Scientist: The target is ribose 5-phosphate isomerase B from the DPANN group.

Target sequence: MNKKIFIASDHAGFLAKQDIKEILLELGYEFEDLGPFNEDSVDFPIYAKKVAQKVQDNFNLSFGILICGSGNGMAIAANKFRGIRANLGYDEYSAKFSRLDNDANILTLRAREFDHSNYRKIIETFLTTEFSGLARHQRRIEQVTQMMEEN

Starting minibinder sequence: QYEGFSPKSRAMALQFDKLAKVARASPPDDEVMQRYIDSEFDGIYDEYLAAGGSDFSKAEARALFDSLI

Co-folded model of the target and the binder:
């Protein structure tokens, strides 16, 4: 059964988000667009928060997708939220291993200076790659989680 | 499952079960994934040794892992 997708962007990612929603429809994923709904300038942390909180509320039952100019700001902001593991998916390799090793639950994507034809392989790889469950990777994820709880 | 294995050998074998699932999901001609699987095997065996494991040589552990694929 496919996990539900919560998706948002800033203004730089708005048009890319529309293309990405079409990919999600074609792949058969249920998703909810949390905004924005036009290209007016917005602050990306507002939307990172919206998606991170939905993923927290639907932990292990959902993924997030966040798009901004480079994708970096979205990853930085989303990773401030407990239990969120956001990774920039700049190619198939980064998407695959964010899942296999890191159990990433939010994919961030670059919109600027980036061919939108690249999105399908990155997104499909992220959504279809299972976490390996290996003890050494689980242990490292727990260490990262503890850092948040202690700081 | 793995009755008769020492606790350390059972822990290693259970990790091999998980790695075998990754291997079965990977095309056999995907060289990046084959290198990843070999590296993870090495990591699992190294941790077995570090924990004091002594029932399996590396070759025997590899044979066990290969049998799960």
């Amino acid at each position: 059964m496919n996990k539900k997708i919560f998706i948002a962007s800033d203004h730089a990612g708005f048009l890319a988000k529309q293309d990405i929603k079409e990919i999600l429809l074609e792949l058969g994923y249920e998703f909810e667009d949390l905004g924005p709904f036009n290209e007016d300038s917005v602050d990306f942390p507002i939307y990172a928060k919206k998606v991170a909180q939905k993923v927290q509320d639907n932990f292990n039952l959902s993924f997030g997708i966040l798009i901004c100019g480079s994708g970096n700001g979205m990853a930085i902001a989303a990773n401030k939220f407990r239990g969120i593991r956001a990774n920039l998916g700049y190619d198939e390799y980064s998407a695959k291993f964010s899942r296999l090793d890191n159990d990433a639950n939010i994919l961030t994507l670059r919109a600027r200076e980036f061919d939108h034809s690249n999105y399908r392989k990155i997104i499909e790889t992220f959504l279809t790659t299972e976490f390996s469950g290996l003890a050494r990777h689980q242990r490292r994820i727990e260490q990262v989680t503890q850092m948040m709880e202690e700081n | 499952q793995y009755e008769g294995f020492s606790p350390k050998s059972r822990a290693m074998a259970l990790q091999f079960d998980k790695l075998a699932k990754v291997a079965r999901a990977s095309p056999p001609d995907d060289e990046v994934m084959q290198r990843y699987i070999d590296s993870e095997f090495d990591g699992i065996y190294d941790e077995y040794l570090a924990a004091g494991g002594s029932d399996f040589s590396k070759a025997e552990a590899r044979a066990l892992f290969d049998s799960l694929i």

Colleague: Every structure and outcome here is a computed prediction, with no binding measurements behind it.

Scientist: The first trial changes the binder's Tyr36 to Phe. The tyrosine, on helix 2, rests against target Phe97, Leu100 and Asp101 and hydrogen bonds to that aspartate. How does the variant compare with the starting design in predicted affinity?

Colleague: It is predicted to fall short, so the start remains the running best. Phe36 keeps only the contact with Phe97. A wholly nonpolar ring may be less suited to a spot beside the target's charged Asp101.

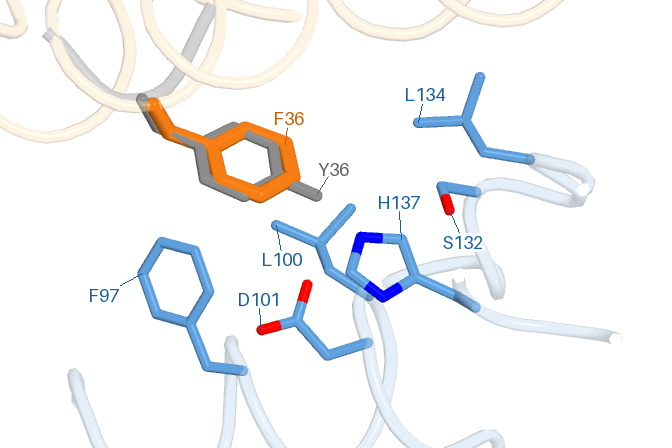
Binder Tyr36 to Phe, with the old side chain gray, the new one orange and target residues blue, including Phe97, Leu100 and Asp101. The close-ups each come from a single predicted structure, whose polar contacts are dashed; only those that persist from model to model count as bonds in the text.

Scientist: Binder Asp29 lies in a loop, without lasting contact with the target. Can Asp29 to Asn be regarded as beneficial?

Colleague: No, it is predicted to be inconsequential and is not kept. Asn29 finds no steady partner either, so the charge here probably matters little.

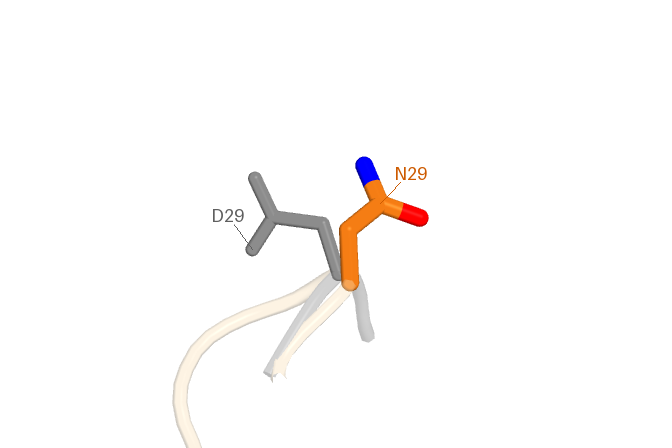
Binder Asp29 to Asn, with no target residue near enough to draw.

Scientist: On binder helix 1, Lys18 lies against target Gly133 and Leu134 and hydrogen bonds to the Gly133 backbone. On helix 2, Gly43 just grazes target Arg136. Does Lys18 to Gln with Gly43 to Ala strengthen binding?

Colleague: No, predicted binding gets weaker. Ala43 settles against Arg136, but Gln18 loses the hydrogen bond and only brushes the target loop. Binder Lys21 also loses its salt bridge to target Glu130, and binder Glu40 its packing against target His137. I suspect the lost lysine, though neither substitution is isolated.

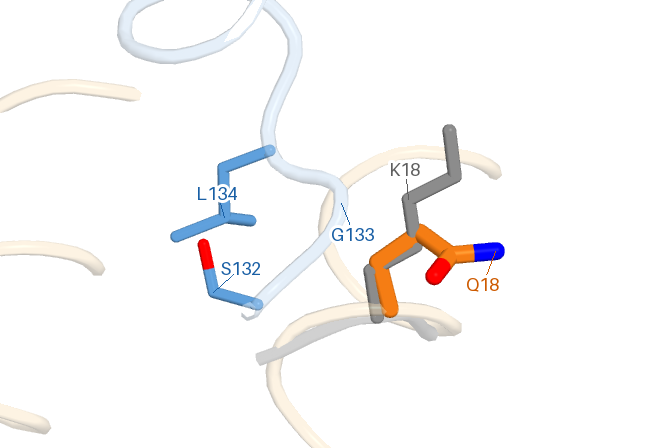
Binder Lys18 to Gln beside target Ser132, Gly133 and Leu134.

Scientist: Binder Gln15, on helix 1, touches target Ala135 and hydrogen bonds to its backbone, near where Lys18 holds target Gly133. True or false: Gln15 to Ile with Lys18 to Gln would cost some binding.

Colleague: True, and the predicted loss is large. The binder cannot be placed reliably, so there are no new contacts to describe. Isoleucine's side chain cannot hydrogen bond, and disturbing both positions may release this stretch of target backbone.

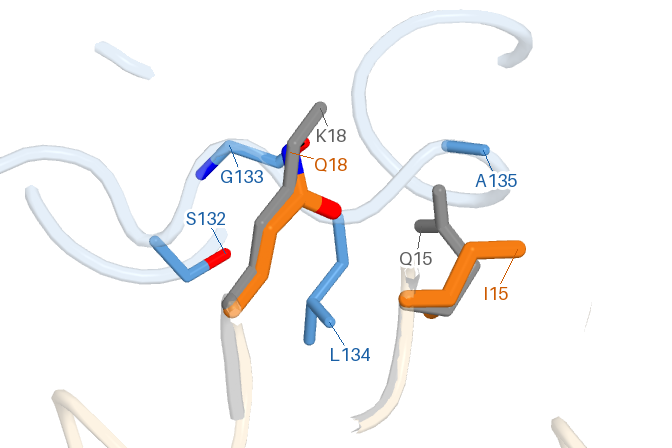
Binder Gln15 to Ile and Lys18 to Gln beside target Ser132 through Ala135.

Scientist: Next come Phe5 to Leu, in a binder loop, and Ser9 to Ala, on helix 1. Neither original residue consistently meets the target. How does this variant compare with the running best?

Colleague: It matches it closely in predicted affinity and is not adopted. Both positions stay off the interface. Binder Val32 gains a contact with target Phe97, to no evident advantage.

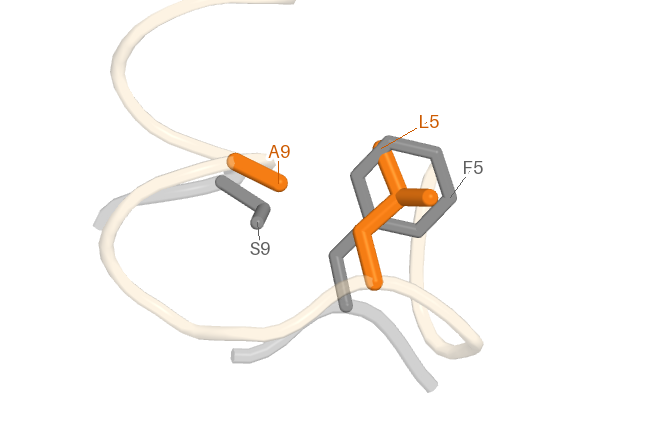
Binder Phe5 to Leu and Ser9 to Ala, with no target residue within drawing range.

Scientist: Ala61 and Phe65, on binder helix 3, also lack steady target partners. Can Ala61 to Ser with Phe65 to Leu be considered helpful?

Colleague: No, the prediction is about the same, so the running best stands. Neither new residue engages the target. The salt bridge from binder Asp30 to target Lys96 disappears, which suggests that pairing is dispensable.

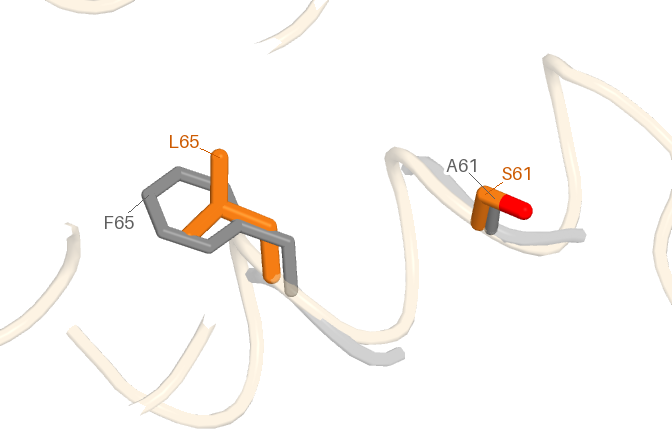
Binder Ala61 to Ser and Phe65 to Leu, with no target residue close enough to show.

Scientist: Binder Lys21, on helix 1, pairs with target Glu130, while Tyr36 meets target Phe97, Leu100 and Asp101. Does Lys21 to Gln with Tyr36 to Phe strengthen binding?

Colleague: No, modelled binding weakens. The neutral Gln21 has no stable contact, and Phe36 touches only Phe97. The phenylalanine was already unfavorable alone, so the cost of losing the salt bridge is unclear.

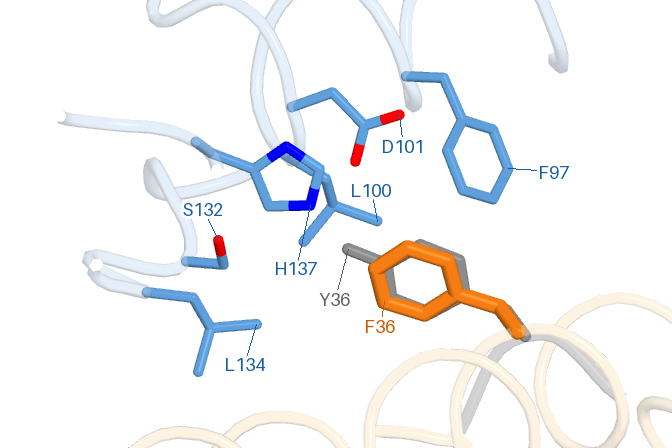
Binder Tyr36 to Phe among target residues including Phe97, Leu100 and Asp101.

Scientist: Leu19, on binder helix 1, sits against target Leu134. Glu47, on helix 2, lies along target Arg136 and forms salt bridges with it and Arg139. True or false: Leu19 to Val with Glu47 to Tyr would cost some binding.

Colleague: True, predicted binding drops sharply, and no dependable arrangement of the complex emerges. Valine may be too short to reach Leu134, and tyrosine lacks the charge that complements the arginines. Either or both could be responsible.

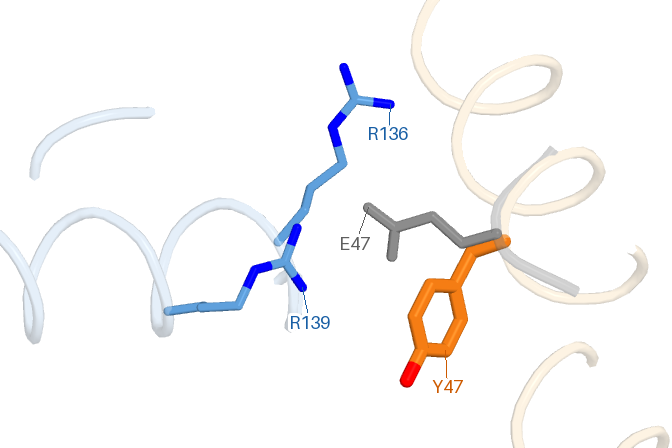
Binder Glu47 to Tyr beside target Arg136 and Arg139.

Scientist: Back at the binder tyrosine that contacts target Phe97, Leu100 and Asp101, how does Tyr36 to His compare with the running best?

Colleague: Its computed affinity is a close match, and tyrosine stays. His36 touches only Phe97, just as phenylalanine did, so the contacts do not explain their different outcomes. Perhaps a polar ring is better tolerated near Asp101, even without the hydrogen bond.

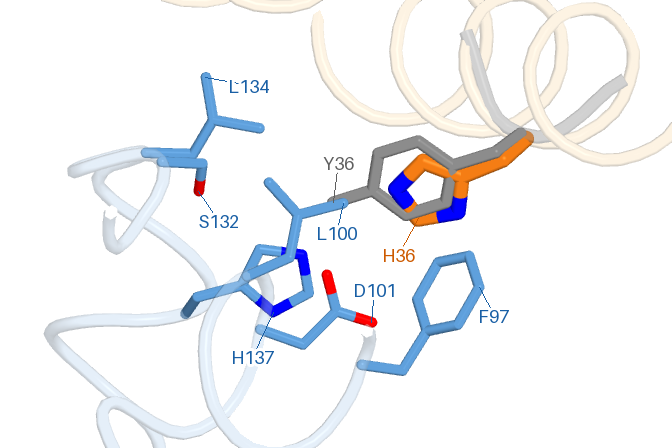
Binder Tyr36 to His near target Phe97, Leu100 and Asp101.

Scientist: Binder Gln15 touches target Ala135 and bonds to its backbone. Can Gln15 to Asp be regarded as beneficial for engaging the target?

Colleague: Yes, it is predicted to be beneficial, and this becomes the running best. Asp15 preserves those interactions and adds packing against target Leu134, although binder Glu40 no longer packs against target His137. The shorter side chain may fit more snugly while still accepting the backbone hydrogen bond.

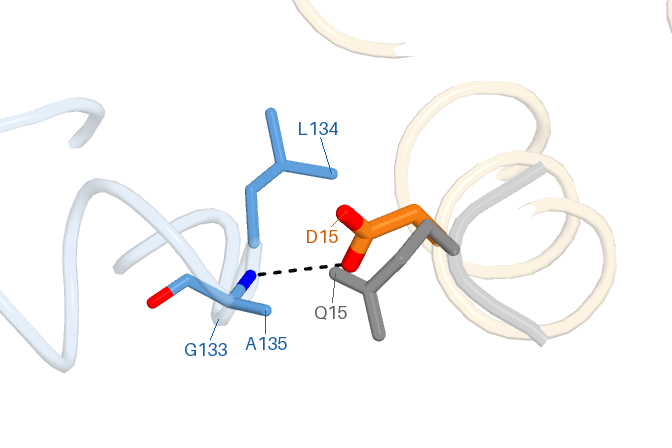
Binder Gln15 to Asp beside target Gly133, Leu134 and Ala135.

Scientist: With Asp15 in place, the binder's loop residue Ser26 has no regular partner, and Glu47 rests on target Arg136 while pairing with Arg139. Does Ser26 to Asp with Glu47 to Asp strengthen binding?

Colleague: Yes, predicted binding strengthens, and both substitutions carry forward. Asp26 forms a salt bridge with target Lys96, taking over from binder Asp30. Asp47 keeps the bridge to Arg139 but leaves Arg136, and binder Met33 loses contact with target Leu100. Position 26 may offer Lys96 a better placed acid, but the two effects cannot be separated.

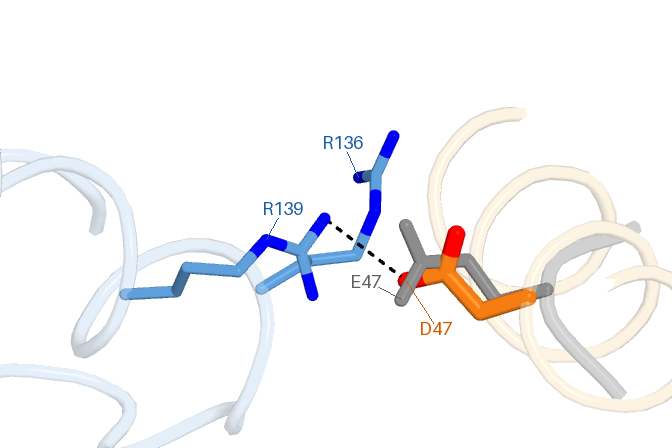
Binder Glu47 to Asp beside target Arg136 and Arg139.

Scientist: Binder Lys18 still lies against target Gly133 and Leu134, bonded to the Gly133 backbone. True or false: Lys18 to Asp would cost some binding.

Colleague: True, the computed loss is large. Asp18 merely skims target Ser132, Gly133 and Leu134, and binder Asp15 loses its packing against target Ala135. This substitution comes alone, so position 18 itself matters. Lysine probably supplies the reach and the donor group for a backbone carbonyl, both of which aspartate lacks.

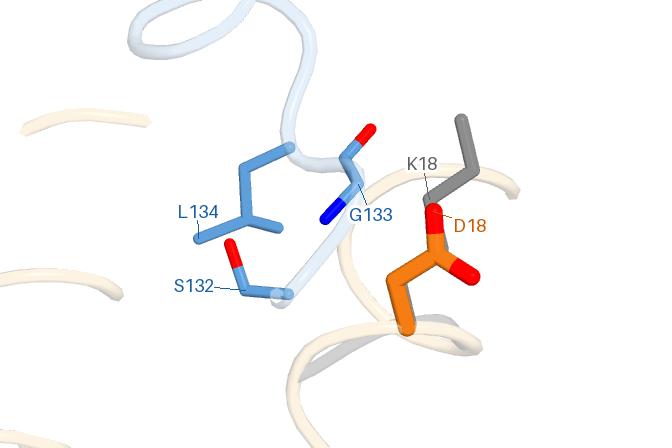
Binder Lys18 to Asp beside target Ser132, Gly133 and Leu134.

Scientist: Tyr36 to His returns on the updated binder, where the tyrosine still meets target Phe97, Leu100 and Asp101. How does it compare with the running best?

Colleague: Predicted affinity is again about equal, and tyrosine is retained. His36 contacts only Phe97, which reinforces the idea that the hydrogen bond to Asp101 is not essential.

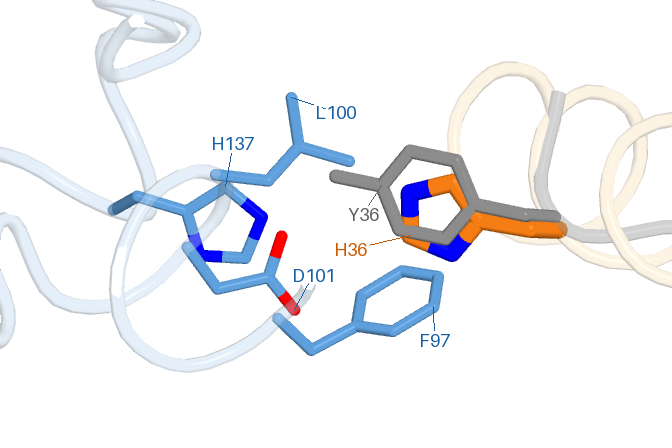
Binder Tyr36 to His with target Phe97, Leu100, Asp101 and His137.

Scientist: Binder Asp15 touches target Leu134 and Ala135 and bonds to the latter's backbone, while Asp47 pairs with target Arg139. Can Asp15 to Gly with Asp47 to Ser be called beneficial?

Colleague: No, it is predicted to be severely detrimental, leaving the binder's placement uncertain. Glycine removes the bonding side chain and may loosen helix 1, while serine cannot form a salt bridge. Their separate costs are unknown.

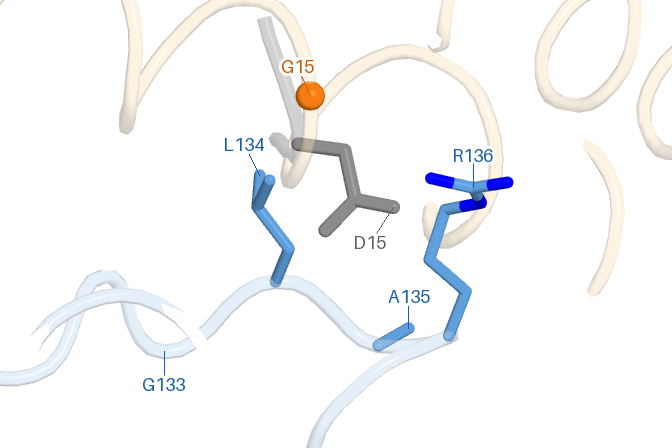
Binder Asp15 to Gly, with the variant laid onto the earlier design's pose, beside target Gly133 through Arg136.

Scientist: Binder Asp15 and Lys18 bond to the target backbone at Ala135 and Gly133, respectively. Does Asp15 to Asn with Lys18 to Gln strengthen binding?

Colleague: No, binding is expected to weaken. Asn15 keeps the hydrogen bond and the contact with target Leu134, but no longer packs against Ala135. Gln18 makes only glancing contact, and binder Lys21 loses its bridge to target Glu130. That fits a need for lysine at 18, though Asn15 may contribute.

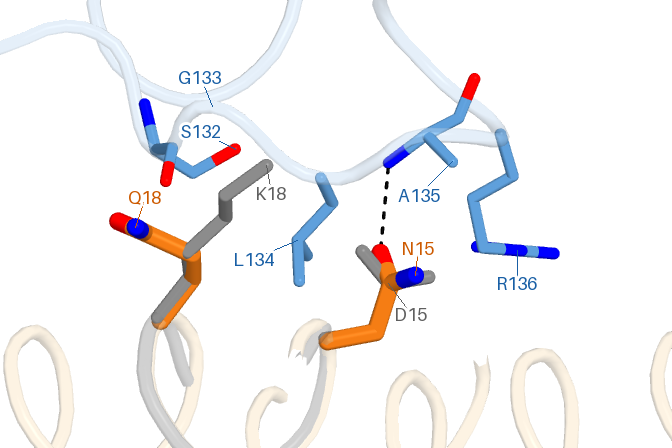
Binder Asp15 to Asn and Lys18 to Gln beside target Ser132 through Arg136.

Scientist: Binder Tyr36 lies on target Phe97, Leu100 and Asp101, and Asp47 pairs with target Arg139. True or false: Tyr36 to Trp with Asp47 to Tyr would cost some binding.

Colleague: True, a great deal in the prediction. Yet Trp36 hydrogen bonds to Asp101 and touches target Phe97, Leu100, Ser132 and Leu134, while binder Asp30, Val32 and Met33 gain contacts. Tyr47 rests against Arg139 without a salt bridge. The lost charge, the added bulk or both may outweigh the extra packing.

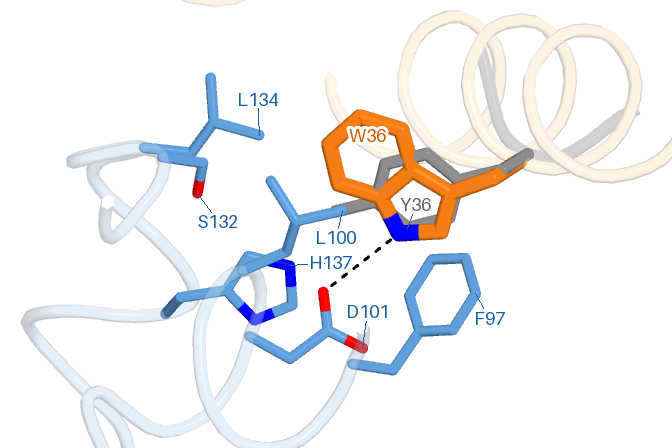
Binder Tyr36 to Trp among target residues including Phe97, Leu100, Asp101 and Leu134.

Scientist: Ile44, on binder helix 2, only brushes target Leu134 and Arg136. How does Ile44 to Ala compare with the running best?

Colleague: It is a close match in predicted affinity and is not kept. Ala44 grazes only Arg136, so the larger side chain apparently adds little at this edge.

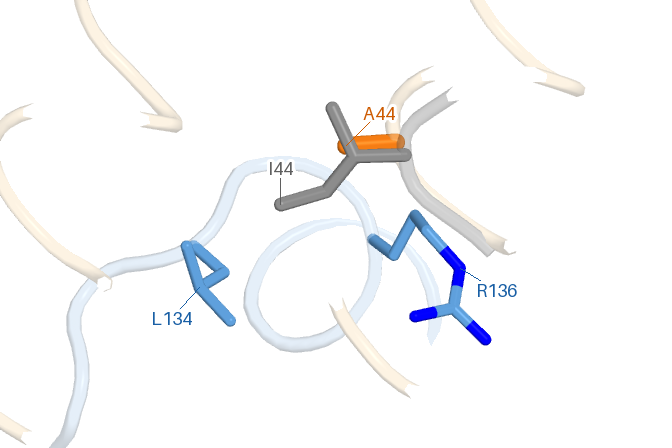
Binder Ile44 to Ala beside target Leu134 and Arg136.

Scientist: Which design is best overall?

Colleague: The one carrying Gln15 to Asp, Ser26 to Asp and Glu47 to Asp. It is predicted to bind far better than the start, with a confidently modelled interface.

Its sequence is: QYEGFSPKSRAMALDFDKLAKVARADPPDDEVMQRYIDSEFDGIYDDYLAAGGSDFSKAEARALFDSLI

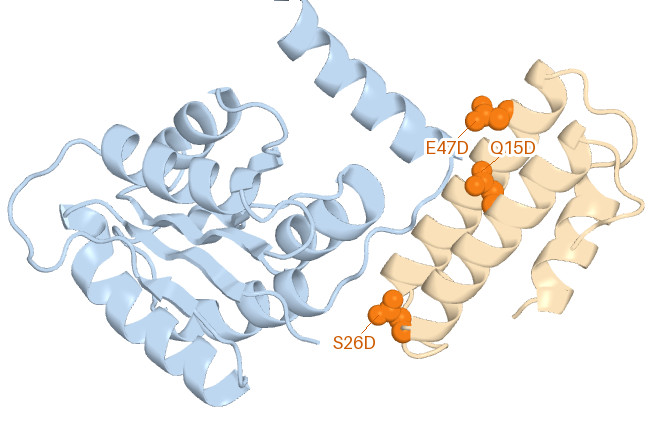
The final complex, with the target pale blue, the binder pale orange and the side chains that differ from the start as orange spheres.

Scientist: What does this target want from a binder?

Colleague: The predictions favor a helix 1 that hydrogen bonds to the target backbone, with a short acceptor, Asp15, at Ala135 and a long, positive donor, Lys18, at Gly133. They also favor a design with acids at binder positions 26 and 47, facing target Lys96 and Arg139, although those positions only ever change alongside another. At binder position 36, a ring with a polar group, tyrosine or histidine, suits the patch around target Phe97 and Asp101.

Binder Leu19, Val22, Val32 and Met33 provide nonpolar packing across target Leu134, Leu100, Tyr93 and Phe97, while binder Lys21 and Glu40 pair with target Glu130 and Arg136. Their individual worth is untested.

The predictions argue against aspartate at 18 and phenylalanine at 36. Every combination that puts glutamine at 18, removes the polar side chain at 15 or drops the acid at 47 also fares worse. Substitutions that stay clear of the interface change little, and extra contacts alone do not ensure better predicted binding.